# Designing a helical minibinder for a bacterial TetR/AcrR family regulator

The site on this bacterial TetR/AcrR family transcriptional regulator poses a problem of mixed chemistry. Methionines, valines and prolines lie among acidic side chains, hydroxyls and exposed backbone, spread over several helices and the loops between them. A binder has to cover the nonpolar patches without stranding the polar groups away from water.

The target sequence is: MARSIKRARSRLPLSRDRVLAAALALADEGGIDALAMRRIGDALGVEAMALYRHVANKDDLIGGIVDLVFAEIYAPPSGVDWKTAMRERAVSMREALSRHPWAVVLMESRPSPGPAYLAHHDAVLGNLRTAGFDVADAAHAYSLLDSYVYGFAMTHTNMPSHPQSPEEHEAVGRQVLAPFAPNAYPYLVEWLTENAMKPGYDYIHEFDYGIEFILDGLERARTTSTSAPTAR

The starting binder, 81 residues long, is: GDDDDDDDDAEERARLMLQLWLLWDIHKMIMHALMARIMALRAEGGPGNQEAIEELAEQMLENQREYQREAAAIRERREAV

Structure prediction before any mutation:
Amino acid sequence: MARSIKRARSRLPLSRDRVLAAALALADEGGIDALAMRRIGDALGVEAMALYRHVANKDDLIGGIVDLVFAEIYAPPSGVDWKTAMRERAVSMREALSRHPWAVVLMESRPSPGPAYLAHHDAVLGNLRTAGFDVADAAHAYSLLDSYVYGFAMTHTNMPSHPQSPEEHEAVGRQVLAPFAPNAYPYLVEWLTENAMKPGYDYIHEFDYGIEFILDGLERARTTSTSAPTAR
Amino acid sequence: GDDDDDDDDAEERARLMLQLWLLWDIHKMIMHALMARIMALRAEGGPGNQEAIEELAEQMLENQREYQREAAAIRERREAV
């Protein structure tokens, strides 16, 4: 005799957190255009009208899930070395944008910041300020690091597959060169054959190289900088 | 023996892969230009910039939709080869 009631059947009450989690999952599956209030309601087993008790409108929903992405990014704790903290933040941000590629467009275009954005931004600036960056240099550091991470994410989001064999790599190389005279672009050909389209290309190594280059540059600039108001 | 259709198919798949990479390169260049403009407007500040920022973000989304549509068509043709 089966008398199974082992299945946990409880549904959590509808809440803003549950609405945002469902919206985040839909955006991750199908991009920001997959967000329709009906689809979110279907995923939660509720009428779309019920969602409006927890989000004011679709813009509020989008702002909420963007703020969830900011909440995934490493925010430096007090007392962590700035170079270590910024490196970990850059990796964490790259990873968050990899999980949520739809967010790249939205993270710098929001009309109102959410609490995770504000807390994150404040923690980063605080880390840099206590490390001896003045306000202008902290702003430069934040801007440089964010520009690189966003640029890297945009470059590699939706990137097509690399050639998967030496034969495919050579065939693609022939197609690149077909409209040009031999040797017209020797450095482009060299770059294509020896680096960019090489099987096994490791773009994570490129990310690490760029981040370390920026961090080393910022370290040198801070070390040689005296505050602009020194009157000497 | 040798089958010229197999060699032609391999060259056609390579041509379609290159088309996909060129499409992606144009898409990425437009995305970078639009994001750079958004970040510049954010750095200026001011309430008048938000409408321009939102318009640029909408252009980025449209560019992404167009890329996804065209890329899917190329991938489908490549699979049919």
């Amino acid at each position: 005799m089966a008398r199974s009631i082992k299945r946990a059947r409880s549904r959590l009450p509808l809440s803003r957190d549950r609405v945002l989690a469902a919206a985040l999952a839909l955006a991750d599956e199908g991009g920001i255009d997959a967000l329709a209030m009906r689809r979110i309601g279907d995923a939660l087993g509720v009428e779309a009208m019920a969602l409006y008790r927890h989000v004011a409108n679709k813009d509020d929903l989008i702002g909420g899930i963007v703020d969830l992405v900011f909440a995934e990014i490493y925010a430096p704790p007090s007392g962590v070395d700035w170079k270590t903290a910024m490196r970990e933040r850059a990796v964490s941000m790259r990873e968050a944008l990899s999980r949520h590629p739809w967010a790249v467009v939205l993270m710098e275009s929001r009309p109102s910041p959410g609490p995770a954005y504000l807390a994150h931004h404040d923690a980063v600036l605080g880390n840099l300020r206590t490390a001896g960056f003045d306000v202008a240099d902290a702003a430069h550091a934040y801007s440089l690091l964010d520009s690189y991470v966003y640029g890297f994410a945009m470059t590699h989001t939706n990137m097509p597959s690399h050639p998967q064999s030496p034969e495919e790599h050579e065939a693609v190389g022939r197609q690149v060169l077909a409209p040009f005279a031999p040797n017209a672009y020797p450095y482009l050909v060299e770059w294509l054959t020896e680096n960019a389209m090489k099987p096994g290309y490791d773009y994570i190594h490129e990310f690490d190289y760029g981040i370390e280059f920026i961090l080393d540059g910022l370290e040198r600039a801070r070390t040689t900088s005296t505050s602009a108001p020194t009157a000497r | 023996g040798d089958d010229d259709d197999d060699d032609d198919d391999a060259e056609e798949r390579a041509r379609l892969m290159l088309q996909l990479w060129l499409l992606w390169d144009i898409h990425k260049m437009i995305m970078h230009a639009l994001m750079a403009r958004i970040m510049a407007l954010r750095a200026e500040g001011g309430p008048g910039n938000q409408e321009a920022i939102e318009e640029l973000a909408e252009q980025m989304l449209e560019n992404q939709r167009e890329y996804q549509r065209e890329a899917a068509a190329i991938r489908e043709r490549r699979e049919a080869v």

All structures and outcomes described here come from computation, and none has been measured at the bench.

The binder's first helix makes most of the interface. It runs from the target helix bearing V172 and Q175, past the loop around P160 and across T155, to E108. The second helix adds contacts with target residues including V105, S109 and N158. Each candidate is made from the current lead and compared with it, beginning with the starting design.

1. K28N shortens a lysine midway along the first helix that rests against target T155. The candidate ranks higher and becomes the current lead. The asparagine keeps that contact and adds a hydrogen bond to T155, although binder W24 loses its bond to the same residue's backbone. A short amide probably meets the nearby threonine more easily than a long, charged chain does.

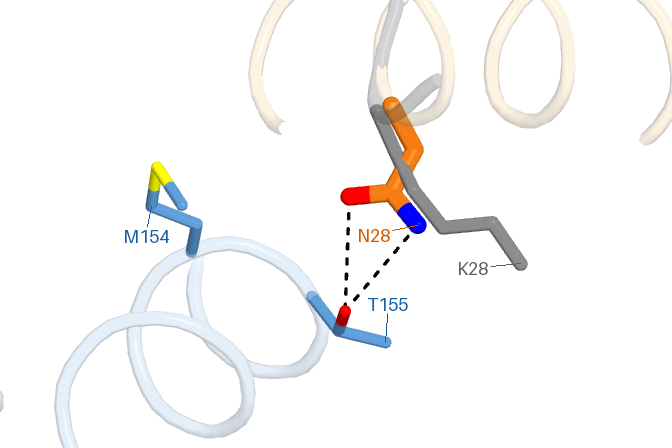
K28N beside target M154 and T155, with the old side chain in gray, the new one in orange and target residues in blue. The close-ups each come from a single predicted structure, whose polar contacts are dashed; the text counts only contacts that most of the models share.

2. W24R/R65K replaces the tryptophan covering target T155, M159 and P160, along with the second-helix arginine that pairs with target D33. This is a far poorer predicted binder, and it cannot be placed reliably on the target. Since lysine preserves the charge at 65, trading a ring for a charge over methionine and proline is the likelier cause, though the two substitutions are not separated.

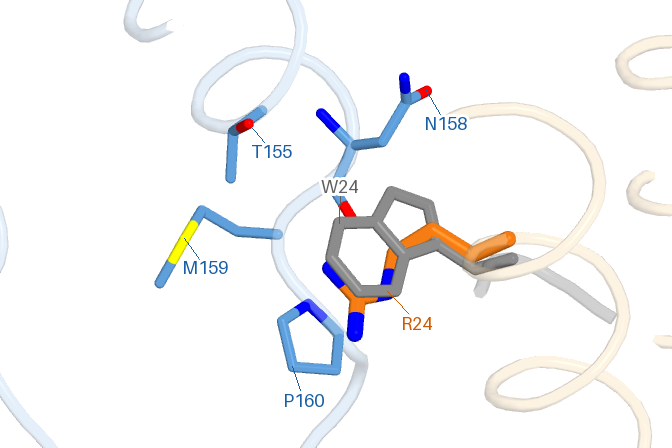
W24R with target T155, N158, M159 and P160.

3. R42M removes an arginine, late in the first helix, that forms a salt bridge with target E108 and hydrogen bonds to the backbone of E108 and R110. It scores below the current lead. Methionine still lies against E108 but makes none of the polar interactions, suggesting that packing alone is not enough here.

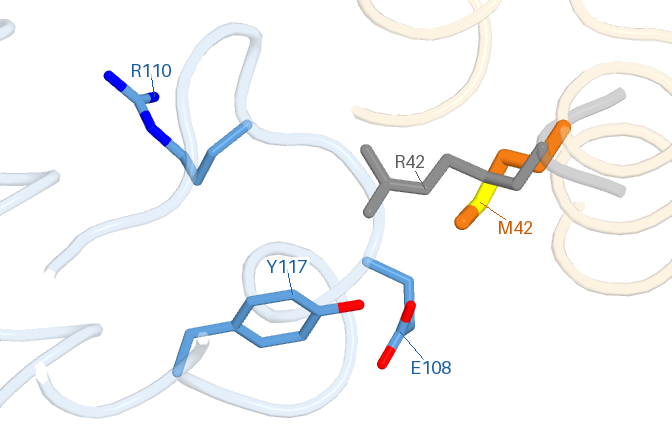
R42M with target E108, R110 and Y117.

4. L22I/W24F changes a leucine with no persistent target contact and the tryptophan over target T155, M159 and P160. The pair outperforms the current lead in silico, and both are carried forward. Binder F24 covers the same patch plus target N158, which binder H27 and Q64 now also reach, while I22 stays out of the interface. The smaller ring may let its neighbours settle closer, but a contribution from the isoleucine cannot be excluded.

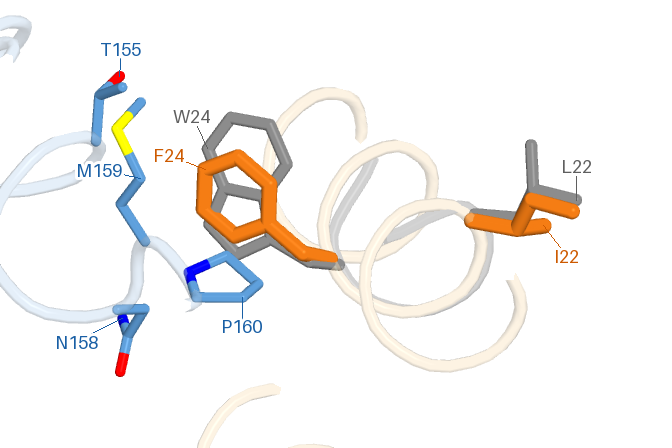
W24F and L22I with target T155, N158, M159 and P160.

5. L18D puts a carboxylate in place of the leucine that leans on target Q175 and V176. The candidate ranks lower. Aspartate reaches only Q175, and binder E11, A14 and M17 each lose a nearby interaction. The leucine probably steadies this stretch of helix through nonpolar contact that a short, strongly hydrated side chain cannot supply.

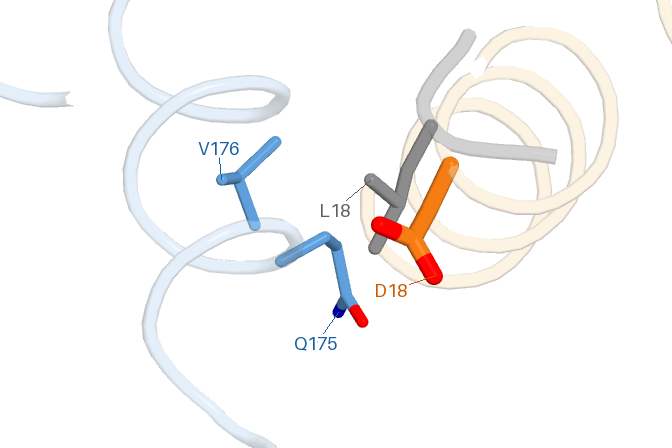
L18D with target Q175 and V176.

6. E11D/L20F/R42F/Q50M alters both ends of the interface. Binder E11 bonds to target R174 and Q175, L20 touches target P160, R42 holds target E108 and Y117, and Q50 meets target S109 and P111. The combination scores far below the current lead and yields no dependable binding geometry. Losing the cation at 42 plausibly contributes, as in candidate 3, but the blame cannot be divided.

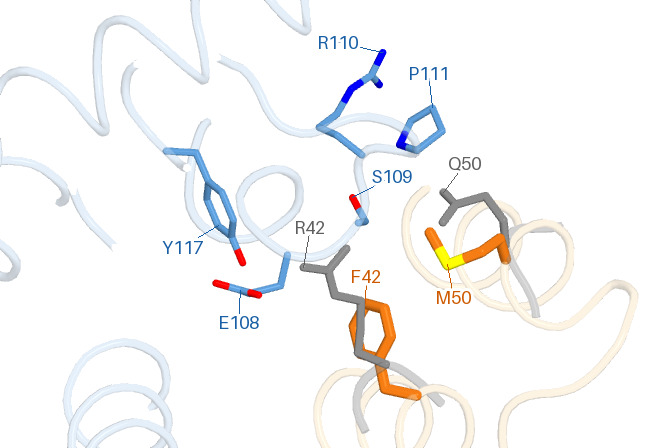
R42F and Q50M, laid onto the earlier design's pose, with target E108, S109, R110, P111 and Y117.

7. L61F enlarges a second-helix leucine that sits against target I32 and V105. The ranking is essentially unchanged, so the leucine stays. The ring extends to target L106, while binder R42 loses its salt bridge to target E108. This nonpolar patch seems to have room for extra bulk without rewarding it.

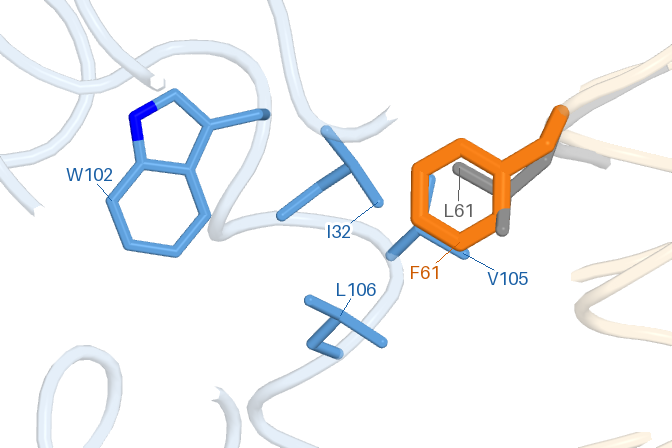
L61F with target I32, W102, V105 and L106.

8. R42K exchanges one cation for another where the arginine engages target E108 and hydrogen bonds to Y117. It scores about level with the current lead and is not adopted. Lysine keeps the salt bridge and backbone bond to E108, but the Y117 bond disappears, as does one between binder Q68 and target N158. Set beside the methionine result, this suggests that a positively charged hydrogen bond donor matters more than arginine's particular shape.

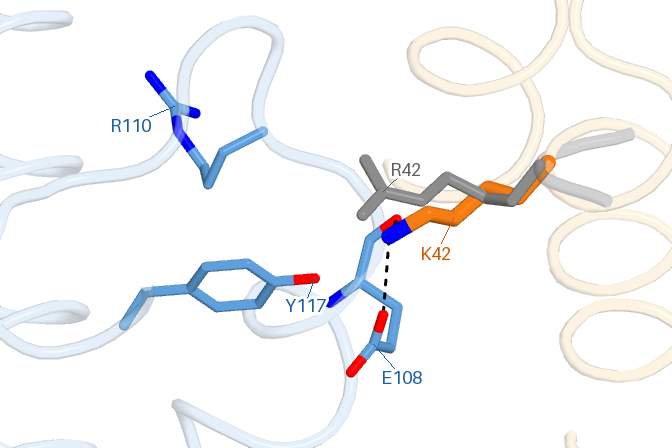
R42K with target E108, R110 and Y117.

9. E11H/L18R/H27L/N28Y reworks the first helix, where E11 and L18 engage the target from R174 to V176, H27 bonds to target N158, and N28 to target T155. It underperforms in silico by a wide margin. Binder H11 only grazes target Q175, and L27 and Y28 keep their partners but lose the hydrogen bonds. R18 finds target P179 and the Q175 backbone, yet binder A14, M17 and W21 all give up contacts. The cost may well be spread over several substitutions.

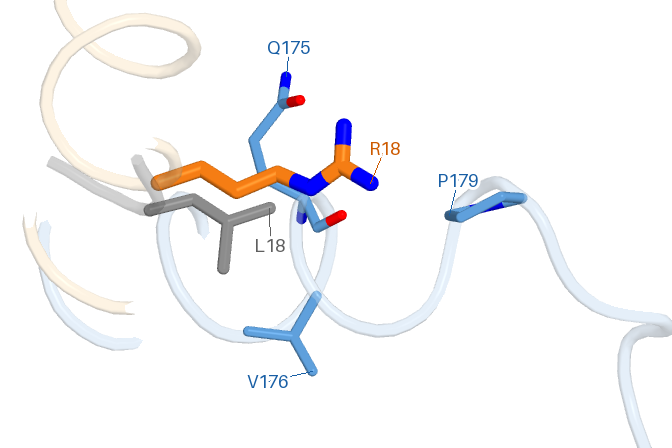
L18R with target Q175, V176 and P179.

10. A14S/W21Q makes two positions more polar. The alanine is tucked against target A171 and V172, while the tryptophan lies among target M159, P160, H162 and M197 and bonds to the S161 backbone. The candidate ranks far lower. Serine retains only A171, and glutamine scarcely reaches P160. Removing the indole's broad contact with the loop is probably the larger loss, although neither substitution is tested alone.

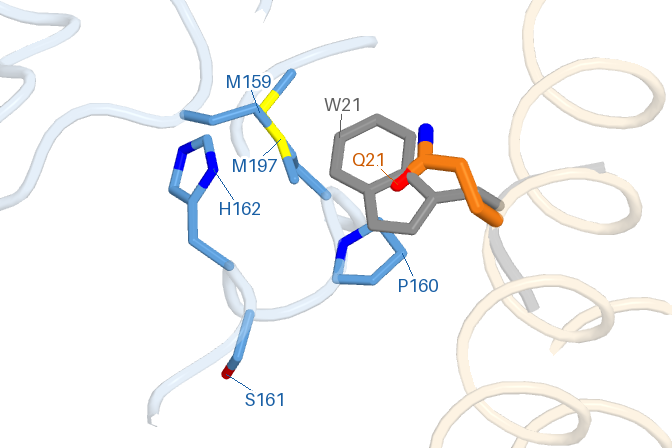
W21Q with target M159, P160, S161, H162 and M197.

11. E11N/A14I/M17N/Y67T replaces the glutamate paired with target R174, the alanine against target A171 and V172, the methionine on target P163, E168 and V172, and the second-helix tyrosine that bonds to the backbone of target N158. The result is a much poorer predicted binder, with no trustworthy pose to inspect. Crowding at 14 and lost interactions at the other positions are reasonable guesses.

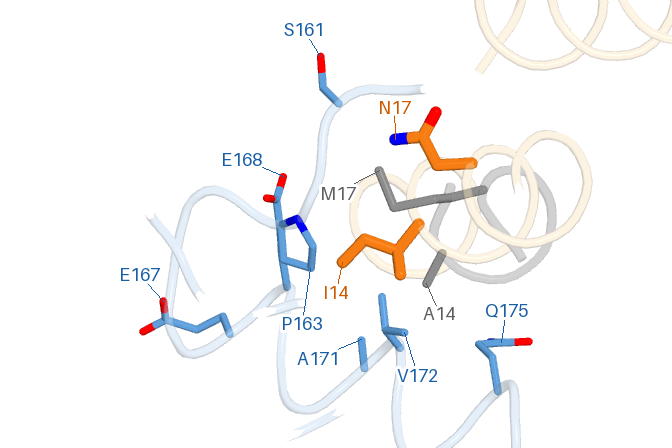
A14I and M17N with target residues including P163, E168, A171 and V172.

12. M17L/N28L places leucines where the methionine spans target P163, E168 and V172 and the asparagine bonds to target T155. It scores below the current lead. Binder L17 retains only target P163, and L28 touches target M154 and T155 without a hydrogen bond. Binder H27 and H32 lose their bonds to target N158 and G151, respectively. New contacts near the start of the helix apparently do not compensate for this disturbed polar network.

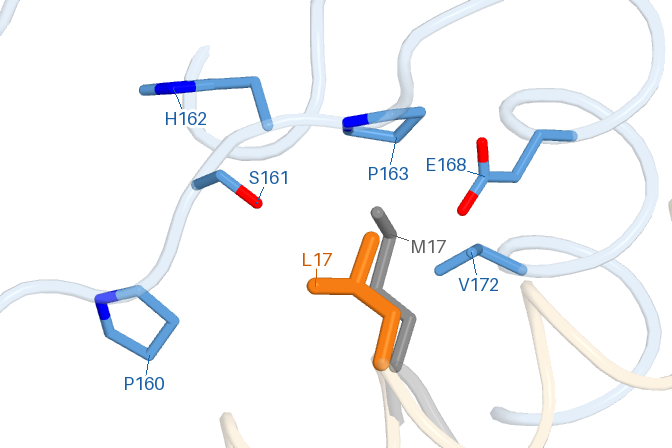
M17L with target P160, S161, H162, P163, E168 and V172.

13. N28Y, now on its own, puts a large ring in place of the asparagine bonded to target T155. The candidate ranks far lower. Tyrosine touches T155 without bonding to it, binder H27 loses its bond to target N158, and binder H32 comes away from target G151. The ring probably props open a closely fitting region, which could also explain much of the result for candidate 9.

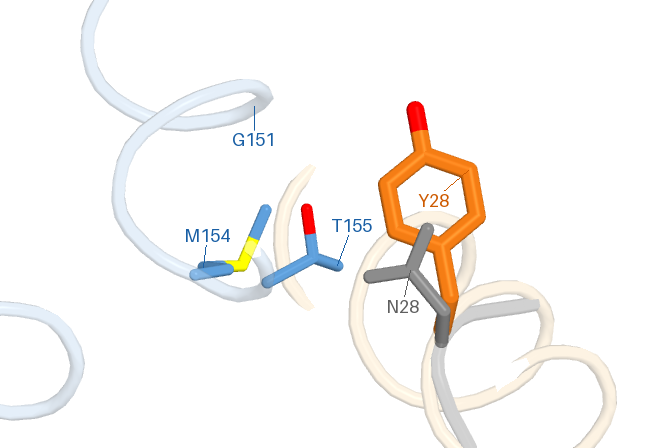
N28Y with target G151, M154 and T155.

14. M17L alone replaces the methionine lying across target P163, E168 and V172. It ranks about the same, and the current lead stands. Leucine keeps only P163, and the salt bridge from binder R42 drops out, but binder A10, E11 and R13 gain contacts with target E167, Q175 and E168, respectively. This apparently even trade points to N28L as the liability in candidate 12.

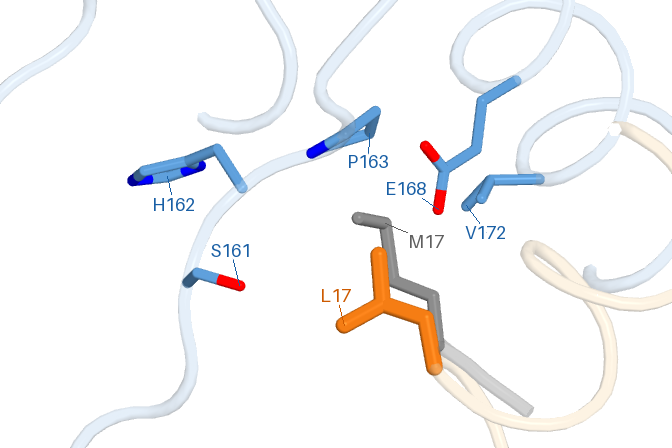
M17L with target S161, H162, P163, E168 and V172.

15. D6S/M17L/N28D/M31Q combines the same substitution at 17 with changes to an aspartate outside the interface, the asparagine on target T155, and a methionine that only brushes target V105 and M154. It scores roughly level with the current lead and is set aside. Binder D28 preserves the bond to target T155, L17 rests on target P163, Q31 skims target M154 and S6 stays clear, while binder H27 and Q68 lose interactions with target N158. Small size and hydrogen bonding appear to be what position 28 needs.

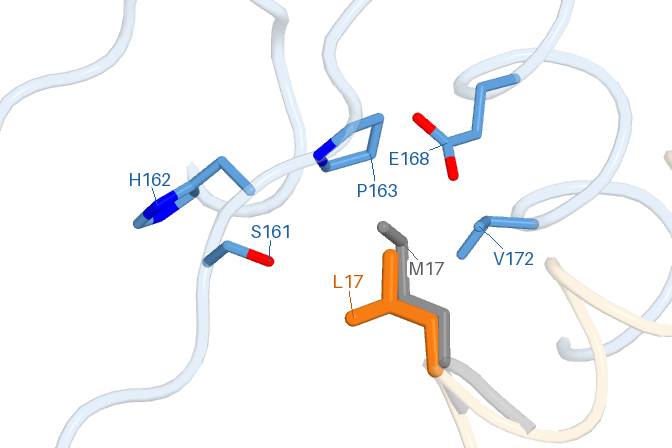
M17L, one of this candidate's substitutions, with target S161, H162, P163, E168 and V172.

16. A10V/M17L/M31Q/M39R repeats the substitutions at 17 and 31, and also replaces an alanine with no lasting contact and a methionine lying against target E108. This is a better predicted binder, and it becomes the current lead with all four substitutions. Binder R39 forms a salt bridge with target E108 and hydrogen bonds to S147 and the S143 backbone. V10 lightly touches target E167, E168 and A171, while L17 and Q31 sit as in candidate 15. Binder M35 gains target E108, and H27 leaves target N158. Giving an acidic, hydroxyl-rich patch a complementary arginine is the most plausible explanation, though no candidate isolates it.

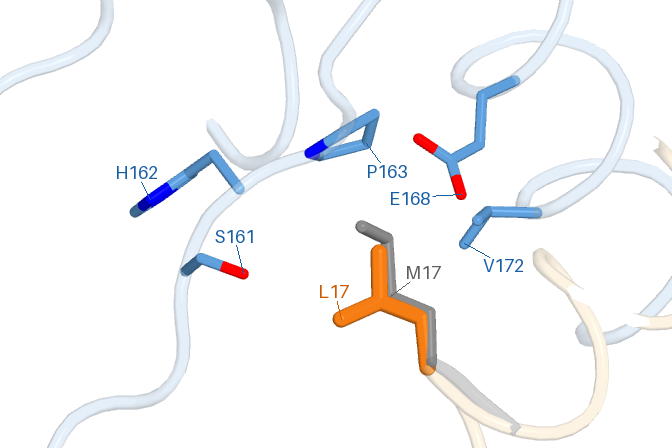
M17L shown against target S161, H162, P163, E168 and V172.

17. R15S/W21E/F24W/R42Y changes the arginine resting on target Q175, both aromatics over target M159 and P160, and the arginine that bonds to target M107 and E108. It underperforms heavily in silico, and no convincing pose emerges. Tryptophan at 24 was compatible with a defined interface in the starting design, so suspicion falls mainly on the acid at 21 and the lost cation at 42.

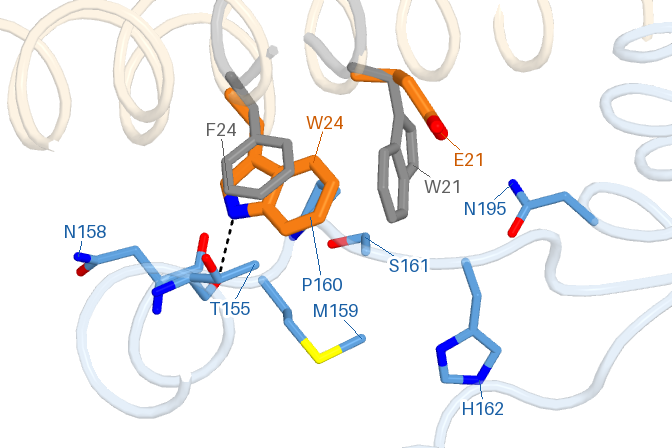
F24W and W21E with target residues including T155, N158, M159, P160 and H162.

The best design overall is candidate 16, which carries A10V/M17L/L22I/W24F/K28N/M31Q/M39R. It ranks far higher than the starting design, and its interface is predicted with confidence.

Its sequence is: GDDDDDDDDVEERARLLLQLWILFDIHNMIQHALMARIRALRAEGGPGNQEAIEELAEQMLENQREYQREAAAIRERREAV

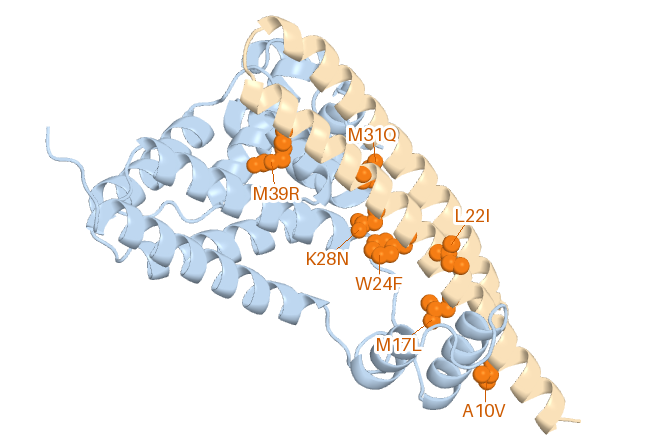
The whole final complex, with the target in pale blue, the binder in pale orange and side chains that differ from the start as orange spheres.

The predictions favor a binder whose first helix changes chemistry in step with the target. Early in that helix, A14 and a nonpolar L18 fit against target A171, V172 and V176, with binder E11 pairing with target R174. Over the target's P160 loop, the favored arrangement is aromatic, with tryptophan at 21 and phenylalanine at 24, although that evidence comes from combined substitutions. Position 28 calls for a small hydrogen bonding partner for target T155, such as asparagine or perhaps aspartate. Around target E108, long cations are favored: arginine at 39, and arginine or lysine at 42. Binder positions 17 and 61 tolerate the conservative nonpolar exchanges tried.

The predictions argue against an acid at binder position 18, a bulky or purely nonpolar side chain at 28, and an uncharged one at 42. Every candidate that trades the ring at 21 or 24 for a polar or charged side chain also ranks far lower, so those aromatics are best kept.